Substitutions in a minibinder directed at Yarrowia lipolytica PSF1

The site on the DNA replication complex GINS protein PSF1 from Yarrowia lipolytica posed a problem of mixed chemistry. Its helices presented aromatic and aliphatic side chains alongside arginines, lysines, glutamates and amides, so a binder had to cover nonpolar surface without stranding polar groups.

Target sequence: MLGDTALKLVHDSRRTAALDLLPAYQEELVRGVCREIRQLDASINKTQDEPGYDPQDRVAHCNLLVQHLAMRRDKRCLLAYQFTRARRMNEAAWKQTEEPNLNGNEQEYMKAYEDLIVDIKGPYTDIDLTGSLEPPNDVFIDVRVLQSVGEVQTEYGVFNLEKDSQFFVRRSDVQTLLLQGYLKEI

Starting minibinder, 63 residues with two helices: MDDFFGGKDSSEFLEEDLDQFEDYLKDNLKDLLKGLGFSDDEIDKIFKLMTKLFENYLKKNLS

Co-folded model of the target and the binder:
């Protein structure tokens, strides 16, 4: 039945709010919702591509509308699930509490977020020790892409560096590209 | 990733959730970052970086 798997994700997200620790990532549910979205998209395209398709046919229009609404609900549920888990990982990172039930991608996300927190705090710890407060401008910079480089892996994720795009990044992640002239500090 | 979501509105869908994620950051972290001495402009840029991290995480989990 359409949307049953997505509803299970919503229930898991609501249960998570009552728990001290995140439950295990629901990989099978996520895969099932993704599969349903793909099936709905293929069904819609097949119907619209038929030689006899009439967009004024009320029955065909209603059937496509139901399928579009089902896809939209499934996508919303997937993103809400991921958003809820990310908020909990962010909270755990700030509290310095461990989450033992993360999948590999979640462990990478939480580590990168923790490293960002350390970078944020570190300059102010150093400034306090010297008795002066200065913004940590050189840790994070704005850059403009001068030549397309493609995807670049950083600690905070994959950036697609297309010409004329602008990014706010950690200087150390892009220092080589700056020196090579692919990026310009703004 | 866009093929996975299907349809022309897939990027608009993700943009709404990324905006909500950035609003969540503003509601929960803005005062903390101000207390650490960051300007409003710097805080906005930090939130955009955190939002980019979340976006890349989404792409990995949904691919």
């Amino acid at each position: 039945m359409l949307g049953d798997t997505a509803l299970k994700l919503v229930h898991d997200s609501r249960r998570t709010a009552a728990l001290d620790l995140l439950p295990a990532y629901q990989e099978e549910l996520v895969r099932g919702v993704c599969r349903e979205i793909r099936q709905l998209d293929a069904s819609i395209n097949k119907t619209q591509d038929e030689p006899g398709y009439d967009p004024q046919d009320r029955v065909a229009h209603c059937n496509l509308l139901v399928q579009h609404l089902a896809m939209r609900r499934d996508k919303r549920c997937l993103l809400a699930y991921q958003f809820t888990r990310a908020r909990r990982m962010n909270e755990a990172a700030w509290k310095q509490t461990e989450e033992p039930n993360l999948n590999g991608n979640e462990q990478e996300y939480m580590k990168a977020y923790e490293d960002l927190i350390v970078d944020i705090k570190g300059p102010y710890t150093d400034i306090d020790l010297t008795g002066s407060l200065e913004p940590p401008n050189d840790v994070f910079i704005d850059v403009r892409v001068l030549q397309s480089v493609g995807e670049v892996q950083t600690e905070y994720g994959v950036f697609n560096l297309e010409k004329d795009s602008q990014f706010f990044v950690r200087r150390s992640d892009v220092q080589t590209l700056l020196l090579q002239g692919y990026l310009k500090e703004i | 990733m866009d093929d996975f979501f299907g349809g022309k509105d897939s990027s608009e869908f993700l943009e709404e959730d990324l905006d909500q994620f950035e609003d969540y950051l503003k509601d929960n972290l803005k005062d903390l970052l101000k207390g650490l001495g960051f300007s409003d402009d710097e805080i906005d840029k930090i939130f955009k970086l955190m939002t980019k991290l979340f976006e890349n995480y989404l792409k990995k989990n949904l691919s």

All structures and effects on binding were computed predictions, not measurements. Each mutant was made from and compared with the best design at that point, called the parent sequence. Substituted positions belong to the binder, and their contact partners to the target.

1. L36F was paired with E42Q. L36, in the first helix, had rested on target Y124 and made a backbone hydrogen bond to it, while E42 had grazed P135 and N137. The mutant was predicted to bind worse and was dropped. The binder adopted a different pose, with F36 against W94, T176, L179 and Q180, and Q42 brushing L116, D119 and I120. Either substitution could have prompted the move.

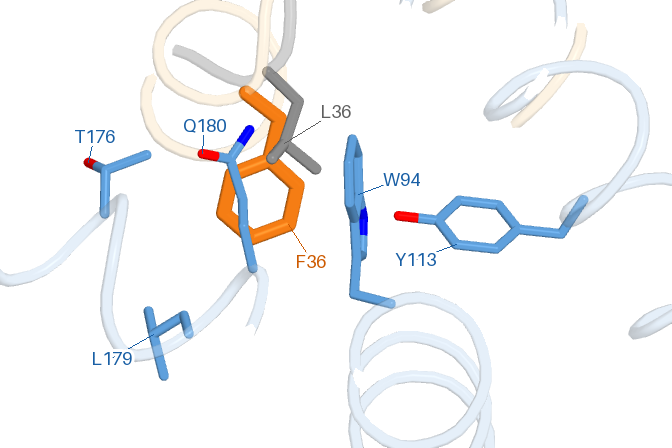
L36F with target W94, Y113, L179 and Q180, the old binder overlaid on the new pose (old side chain gray, new orange, target blue). In every panel, a dashed line is a polar contact in that particular model; the text follows the consensus of the predictions, so the two can differ.

2. F4E and Y57I replaced two aromatic residues. F4, in the N-terminal loop, had touched target L78. Y57, in the second helix, had lain among Q82, M89, N105, E106 and Y109, hydrogen bonding to Q82 and E106. The modelled interface deteriorated sharply. In an altered pose, E4 had no stable partner and I57 met Y25. Glutamate probably suited the nonpolar L78 poorly, although the two effects could not be separated.

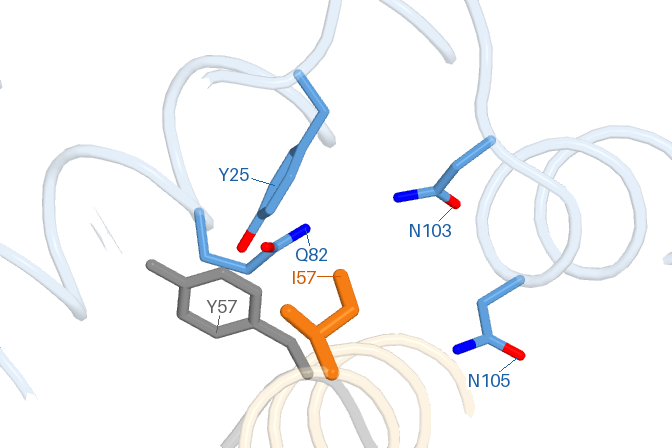
Y57I in overlaid poses, with target Y25, Q82, N103 and N105.

3. G6I and L36R changed a loop glycine that had skimmed target D41 and the leucine on Y124. Predicted binding weakened. I6 reached M71 and R72, and R36 lay against K121, hydrogen bonding to its backbone. However, binder F13 lost K75 and R76, and binder E16 lost its salt bridge to R76. These losses may have outweighed the new contacts.

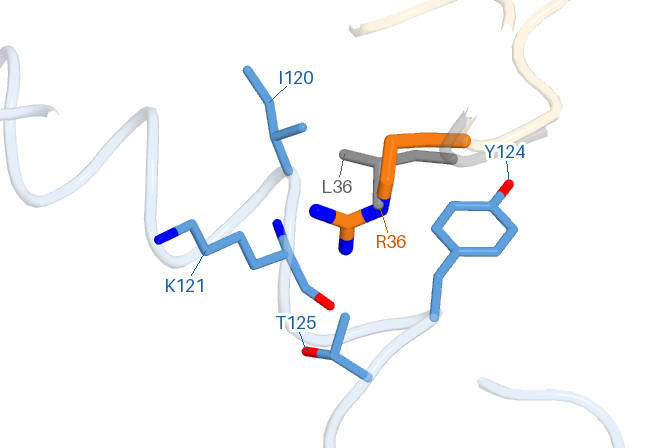
L36R with target I120, K121, Y124 and T125.

4. Y57E and L62T altered the tyrosine between target Q82 and Y109 and a leucine that had covered L78. This mutant was predicted to bind worse. The pose changed: E57 touched Y25 and hydrogen bonded to N103 and N105, but sat near the like charge of E27, while T62 only grazed target R38. Charge repulsion and reduced nonpolar contact were both plausible costs.

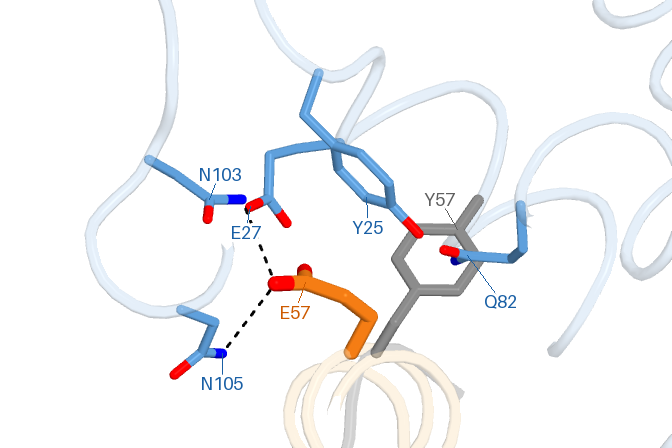
Y57E in overlaid poses, with target Y25, E27, N103 and N105.

5. F5I was combined with F13E. F5 had contacted target K75 through packing and a backbone hydrogen bond, and F13, in the first helix, had lain across R72, K75 and R76. The modelled interface deteriorated greatly. The binder could not be placed reliably, so no new contacts could explain the result. An acidic residue at position 13 was evidently no guarantee of pairing with this basic patch.

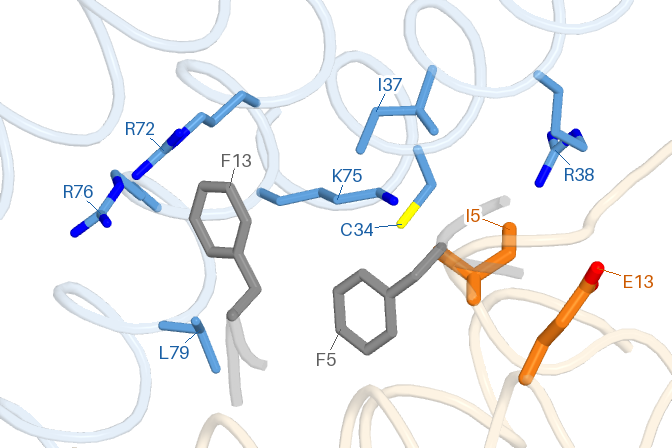
F5I and F13E with target I37, R72, K75, R76 and L79.

6. D17T and Y24N both fell in the first helix. D17 had formed a salt bridge with target R76 and touched L79, while Y24 had rested on F83 and R87. The mutant was predicted to bind better and became the parent sequence. T17 kept only L79, and N24 only R87. Uncharged threonine may have been a better neighbour for leucine, but the contacts did not readily explain the gain, and neither substitution was tested alone.

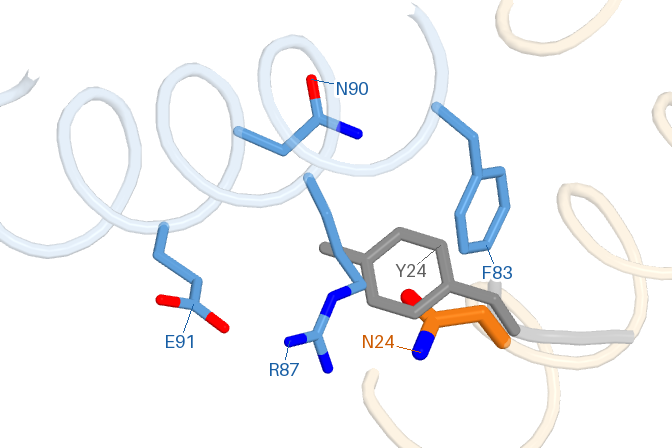
Y24N with target F83, R87, N90 and E91.

7. S10D and L36F replaced a serine hydrogen bonded to target K75 and the leucine on Y124. Predicted binding was essentially unchanged, and the parent sequence was retained. D10 formed a salt bridge with K75 as binder D9 lost its own, suggesting a simple exchange of partners. F36 spread over I120, K121 and Y124, so phenylalanine could be accommodated here without the rearrangement seen in mutant 1.

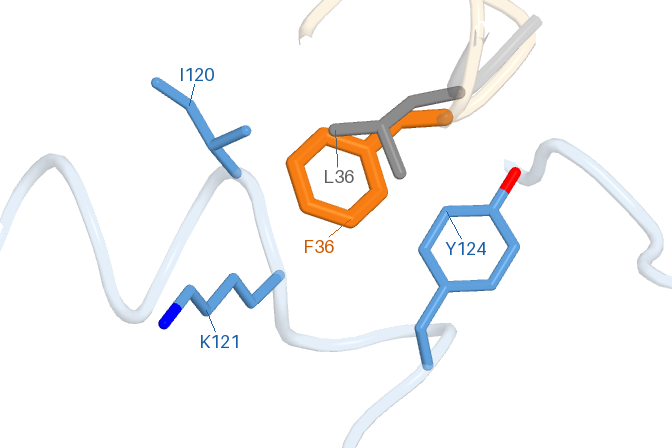
L36F with target I120, K121 and Y124.

8. F4V and Y57L exchanged rings for smaller aliphatic groups. F4 had been lodged against target I37, K75 and L78, and Y57 had held its original contacts around Q82 and E106. The mutant was predicted to bind far worse. The binder shifted, leaving V4 without a lasting contact and L57 on Y25. As in mutant 2, removing the ring at position 4 may have released the loop, although that effect was not isolated.

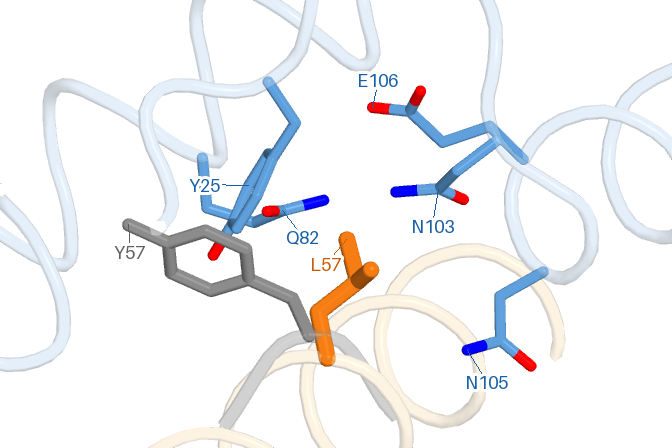
Y57L in overlaid poses, with target Y25, Q82, N105 and E106.

9. L32K and N56Y changed residues that had touched target W94 and G157, respectively. The modelled interface neither improved nor deteriorated appreciably, and the pair was not kept. K32 still lay on W94, presumably through the hydrocarbon part of its side chain, and Y56 reached F168. The added aromatic contact brought no net benefit in this combination.

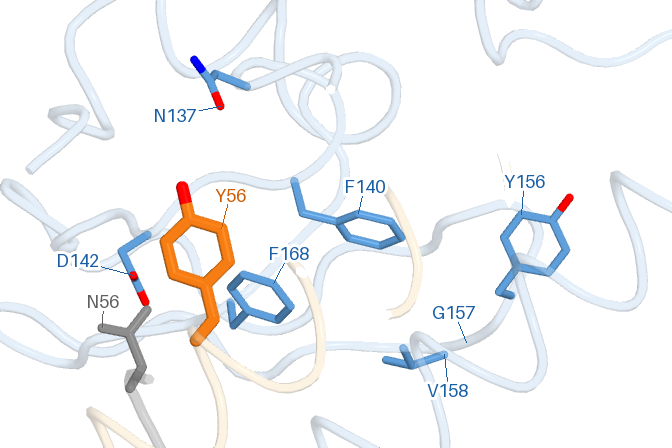
N56Y with target F140, Y156, G157 and F168.

10. L49A and M50I altered neighbours in the second helix. L49 had contacted target F140 and F168, and M50 had contacted Y113 and L116. Predicted binding fell steeply. I50 kept the partners of methionine, but A49 scarcely reached L116, and the distant binder F4 lost I37, K75 and L78. Alanine may have left a gap, or the β-branched isoleucine may have fitted less well than flexible methionine.

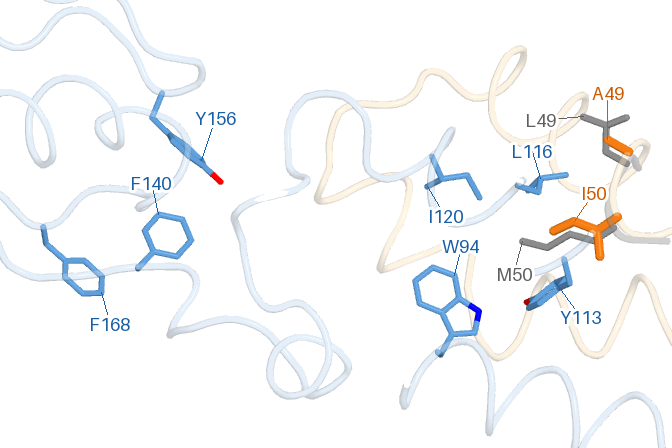
M50I and L49A with target Y113, L116, F140 and F168.

11. K52L accompanied L53F. K52 had hydrogen bonded to the backbone of target V158, and L53 had sat among Y109, A112, Y113 and Y156. The mutant was predicted to bind about as well as the parent sequence, which stayed in place. L52 had no persistent contact, while F53 kept Y109, A112 and Y113 and traded Y156 for L116. This nonpolar patch appeared to have room for a ring.

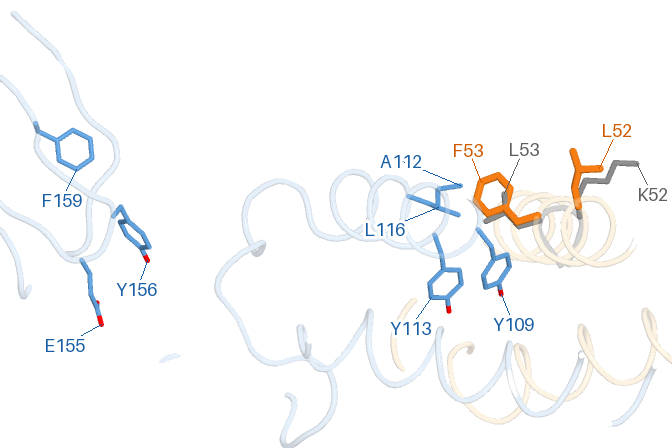
L53F and K52L with target Y109, A112, Y113, L116 and Y156.

12. Q20I and L32I replaced a glutamine at the edge of target F83 and the leucine on W94. Predicted binding was much the same, and the mutant was set aside. I20 settled against F83, whereas I32 had no regular partner. The gain and loss of nonpolar contact may have cancelled.

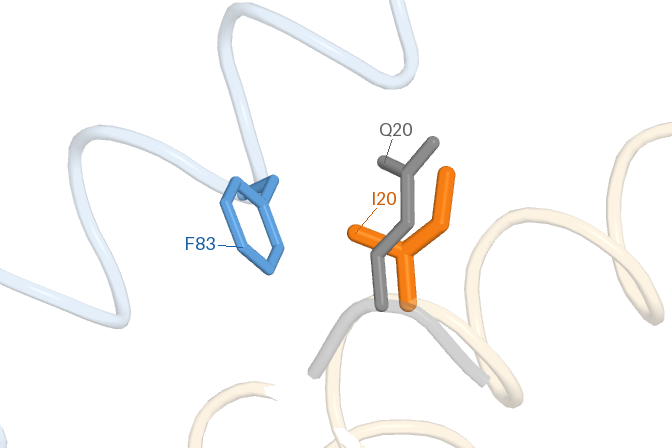
Q20I with target F83.

13. F21N and I46V shrank a hydrophobic residue in each helix. F21 had rested on target F83, and I46 on I120. The modelled interface deteriorated severely. N21 still touched F83 and added a hydrogen bond to R87, while V46 made only glancing contact with I120 and F168. The new polar bond probably could not repay the loss of nonpolar bulk at one or both positions.

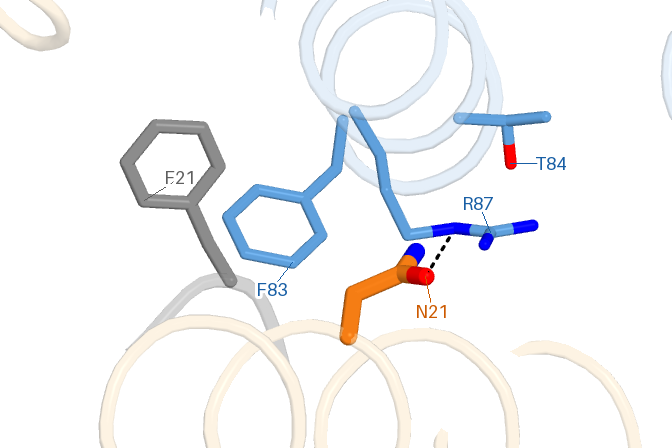
F21N in overlaid poses, with target F83, T84 and R87.

14. Y57I was paired with L62F. Y57 had occupied its site between target Q82 and Y109, and L62 had covered L78 and Q82. The mutant was predicted to bind worse. In a changed pose, I57 met Y25, as in mutant 2, and F62 lay on target C34 and R38. Isoleucine, which branches close to the backbone, may have been the wrong shape for position 57, although a second substitution was present both times.

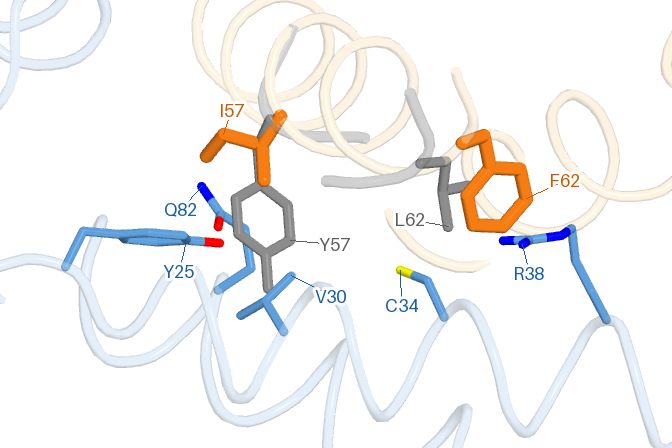
Y57I and L62F in overlaid poses, with target Y25, C34, R38 and Q82.

15. L32I and F38K changed the leucine on target W94 and a phenylalanine in the connecting loop that had touched I120. The modelled interface improved, and this mutant became the parent sequence. I32 kept W94, while K38 lay against I120 and hydrogen bonded to its backbone. Lysine offers both a nonpolar stem and a hydrogen bond donor, which may have suited this spot. The neutral result of mutant 12, which also carried L32I, pointed toward F38K without isolating it.

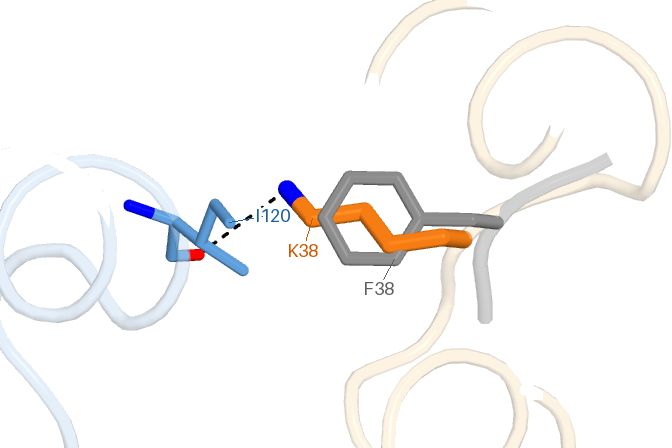
F38K with target I120.

16. S10D and L62F replaced the serine bonded to target K75 and the leucine on L78 and Q82. Predicted binding hardly moved, and neither was carried forward. D10 again formed a salt bridge with K75, and F62 kept both partners of the leucine. This tolerance suggested that Y57I had been the more disruptive substitution in mutant 14.

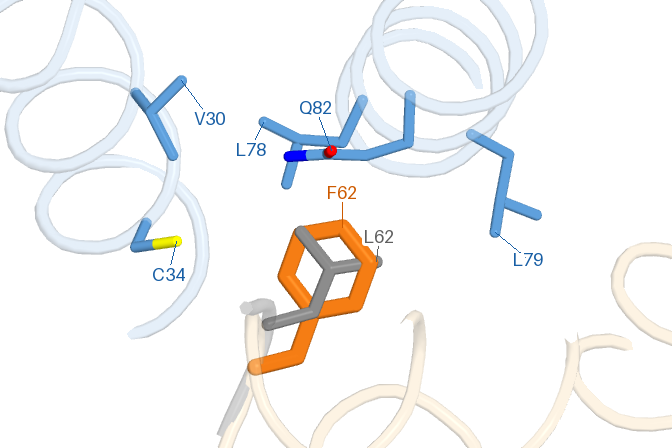
L62F with target V30, C34, L78, L79 and Q82.

17. D9T and F13N both faced the basic patch, where D9 had formed a salt bridge with target R72 and F13 had spanned R72, K75 and R76. The mutant was predicted to bind worse. T9 only brushed R72, and N13 hydrogen bonded to R76 in place of the broad packing. The lost charge pair, the uncovering of the basic residues' hydrocarbon stems, or both may have been responsible.

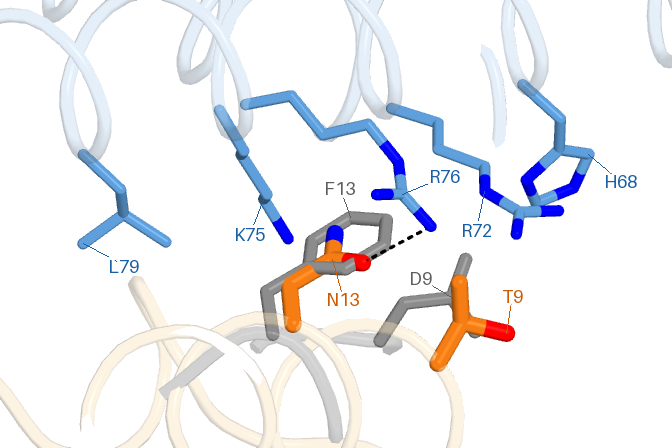
F13N and D9T with target H68, R72, K75 and R76.

18. F13M was combined with Y57L. F13 had covered target R72, K75 and R76, while Y57 had touched M89, N105, E106 and Y109 and hydrogen bonded to Q82 and E106. The mutant was predicted to bind better and became the parent sequence. M13 preserved the contacts of the ring, and L57 stayed on N105, E106 and Y109 without the hydrogen bonds. Nearby, binder K60 gained N105 and binder N61 gained Y25, perhaps because the helix could settle closer. Neither substitution could be credited alone, but tyrosine was dispensable here, which cast suspicion on F4V in mutant 8.

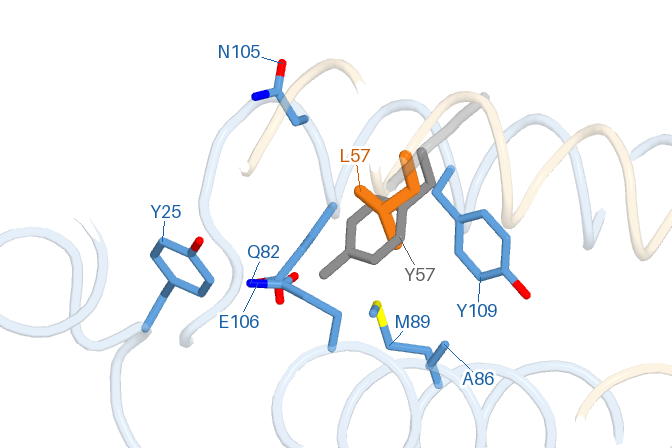
Y57L with target Q82, M89, N105, E106 and Y109.

19. S10W and T17I replaced the serine hydrogen bonded to target K75 and the threonine on L79. The modelled interface was comparable to that of the parent sequence, which was retained. W10 lay on K75 and L79, and I17 on L79 and F83. Binder F5 lost L79 and binder E16 lost its salt bridge to R76, possibly offsetting the added packing.

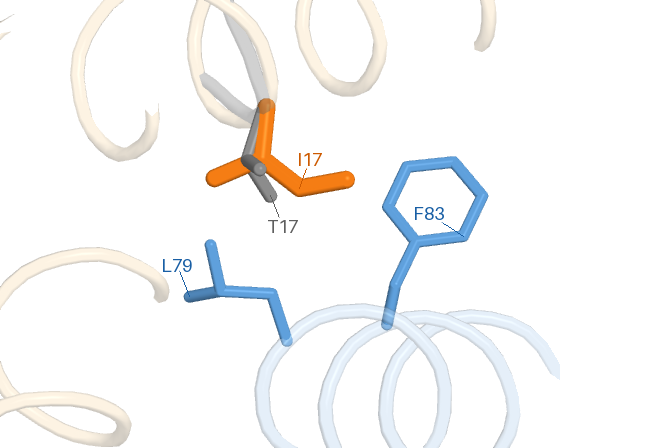
T17I in overlaid poses, with target L79 and F83.

The best design was mutant 18, which carried F13M, D17T, Y24N, L32I, F38K and Y57L. It was predicted to bind far better than the starting design, and its interface was modelled with confidence.

Final sequence: MDDFFGGKDSSEMLEETLDQFEDNLKDNLKDILKGLGKSDDEIDKIFKLMTKLFENLLKKNLS

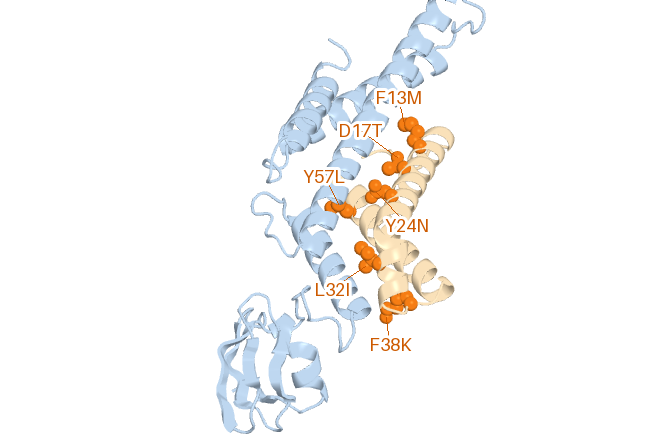
The final complex, with the target pale blue, the binder pale orange and side chains that differ from the start as orange spheres.

Overall, the predictions favored substantial hydrophobic side chains along the target's helices. Binder F4 lay on I37, K75 and L78, F21 and F54 on F83, and L29 on W94. Binder I46, L49, M50 and L53 covered the target surface from Y109 to I120, while L58 and L62 covered L78, L79 and Q82. Position 13 did best with methionine or phenylalanine across the stems of R72, K75 and R76, and position 57 with leucine or tyrosine against N105, E106 and Y109.

Polar contacts bordered this packing in the favored design. Binder D9, E16 and K60 formed salt bridges with R72, R76 and E108, respectively. Binder S10 hydrogen bonded to K75, K38 to the I120 backbone, and N61 to Q82, N103 and N105. Small uncharged residues served at binder positions 17 and 24.

The predictions disfavored mutants that removed the ring at binder position 4, put glutamate or asparagine at 13, put isoleucine or glutamate at 57, or carried F21N with I46V or L49A with M50I. Larger side chains at positions 10, 53, 56 and 62 brought no net predicted gain. Because every mutant carried two substitutions, these preferences at single positions remained inferences.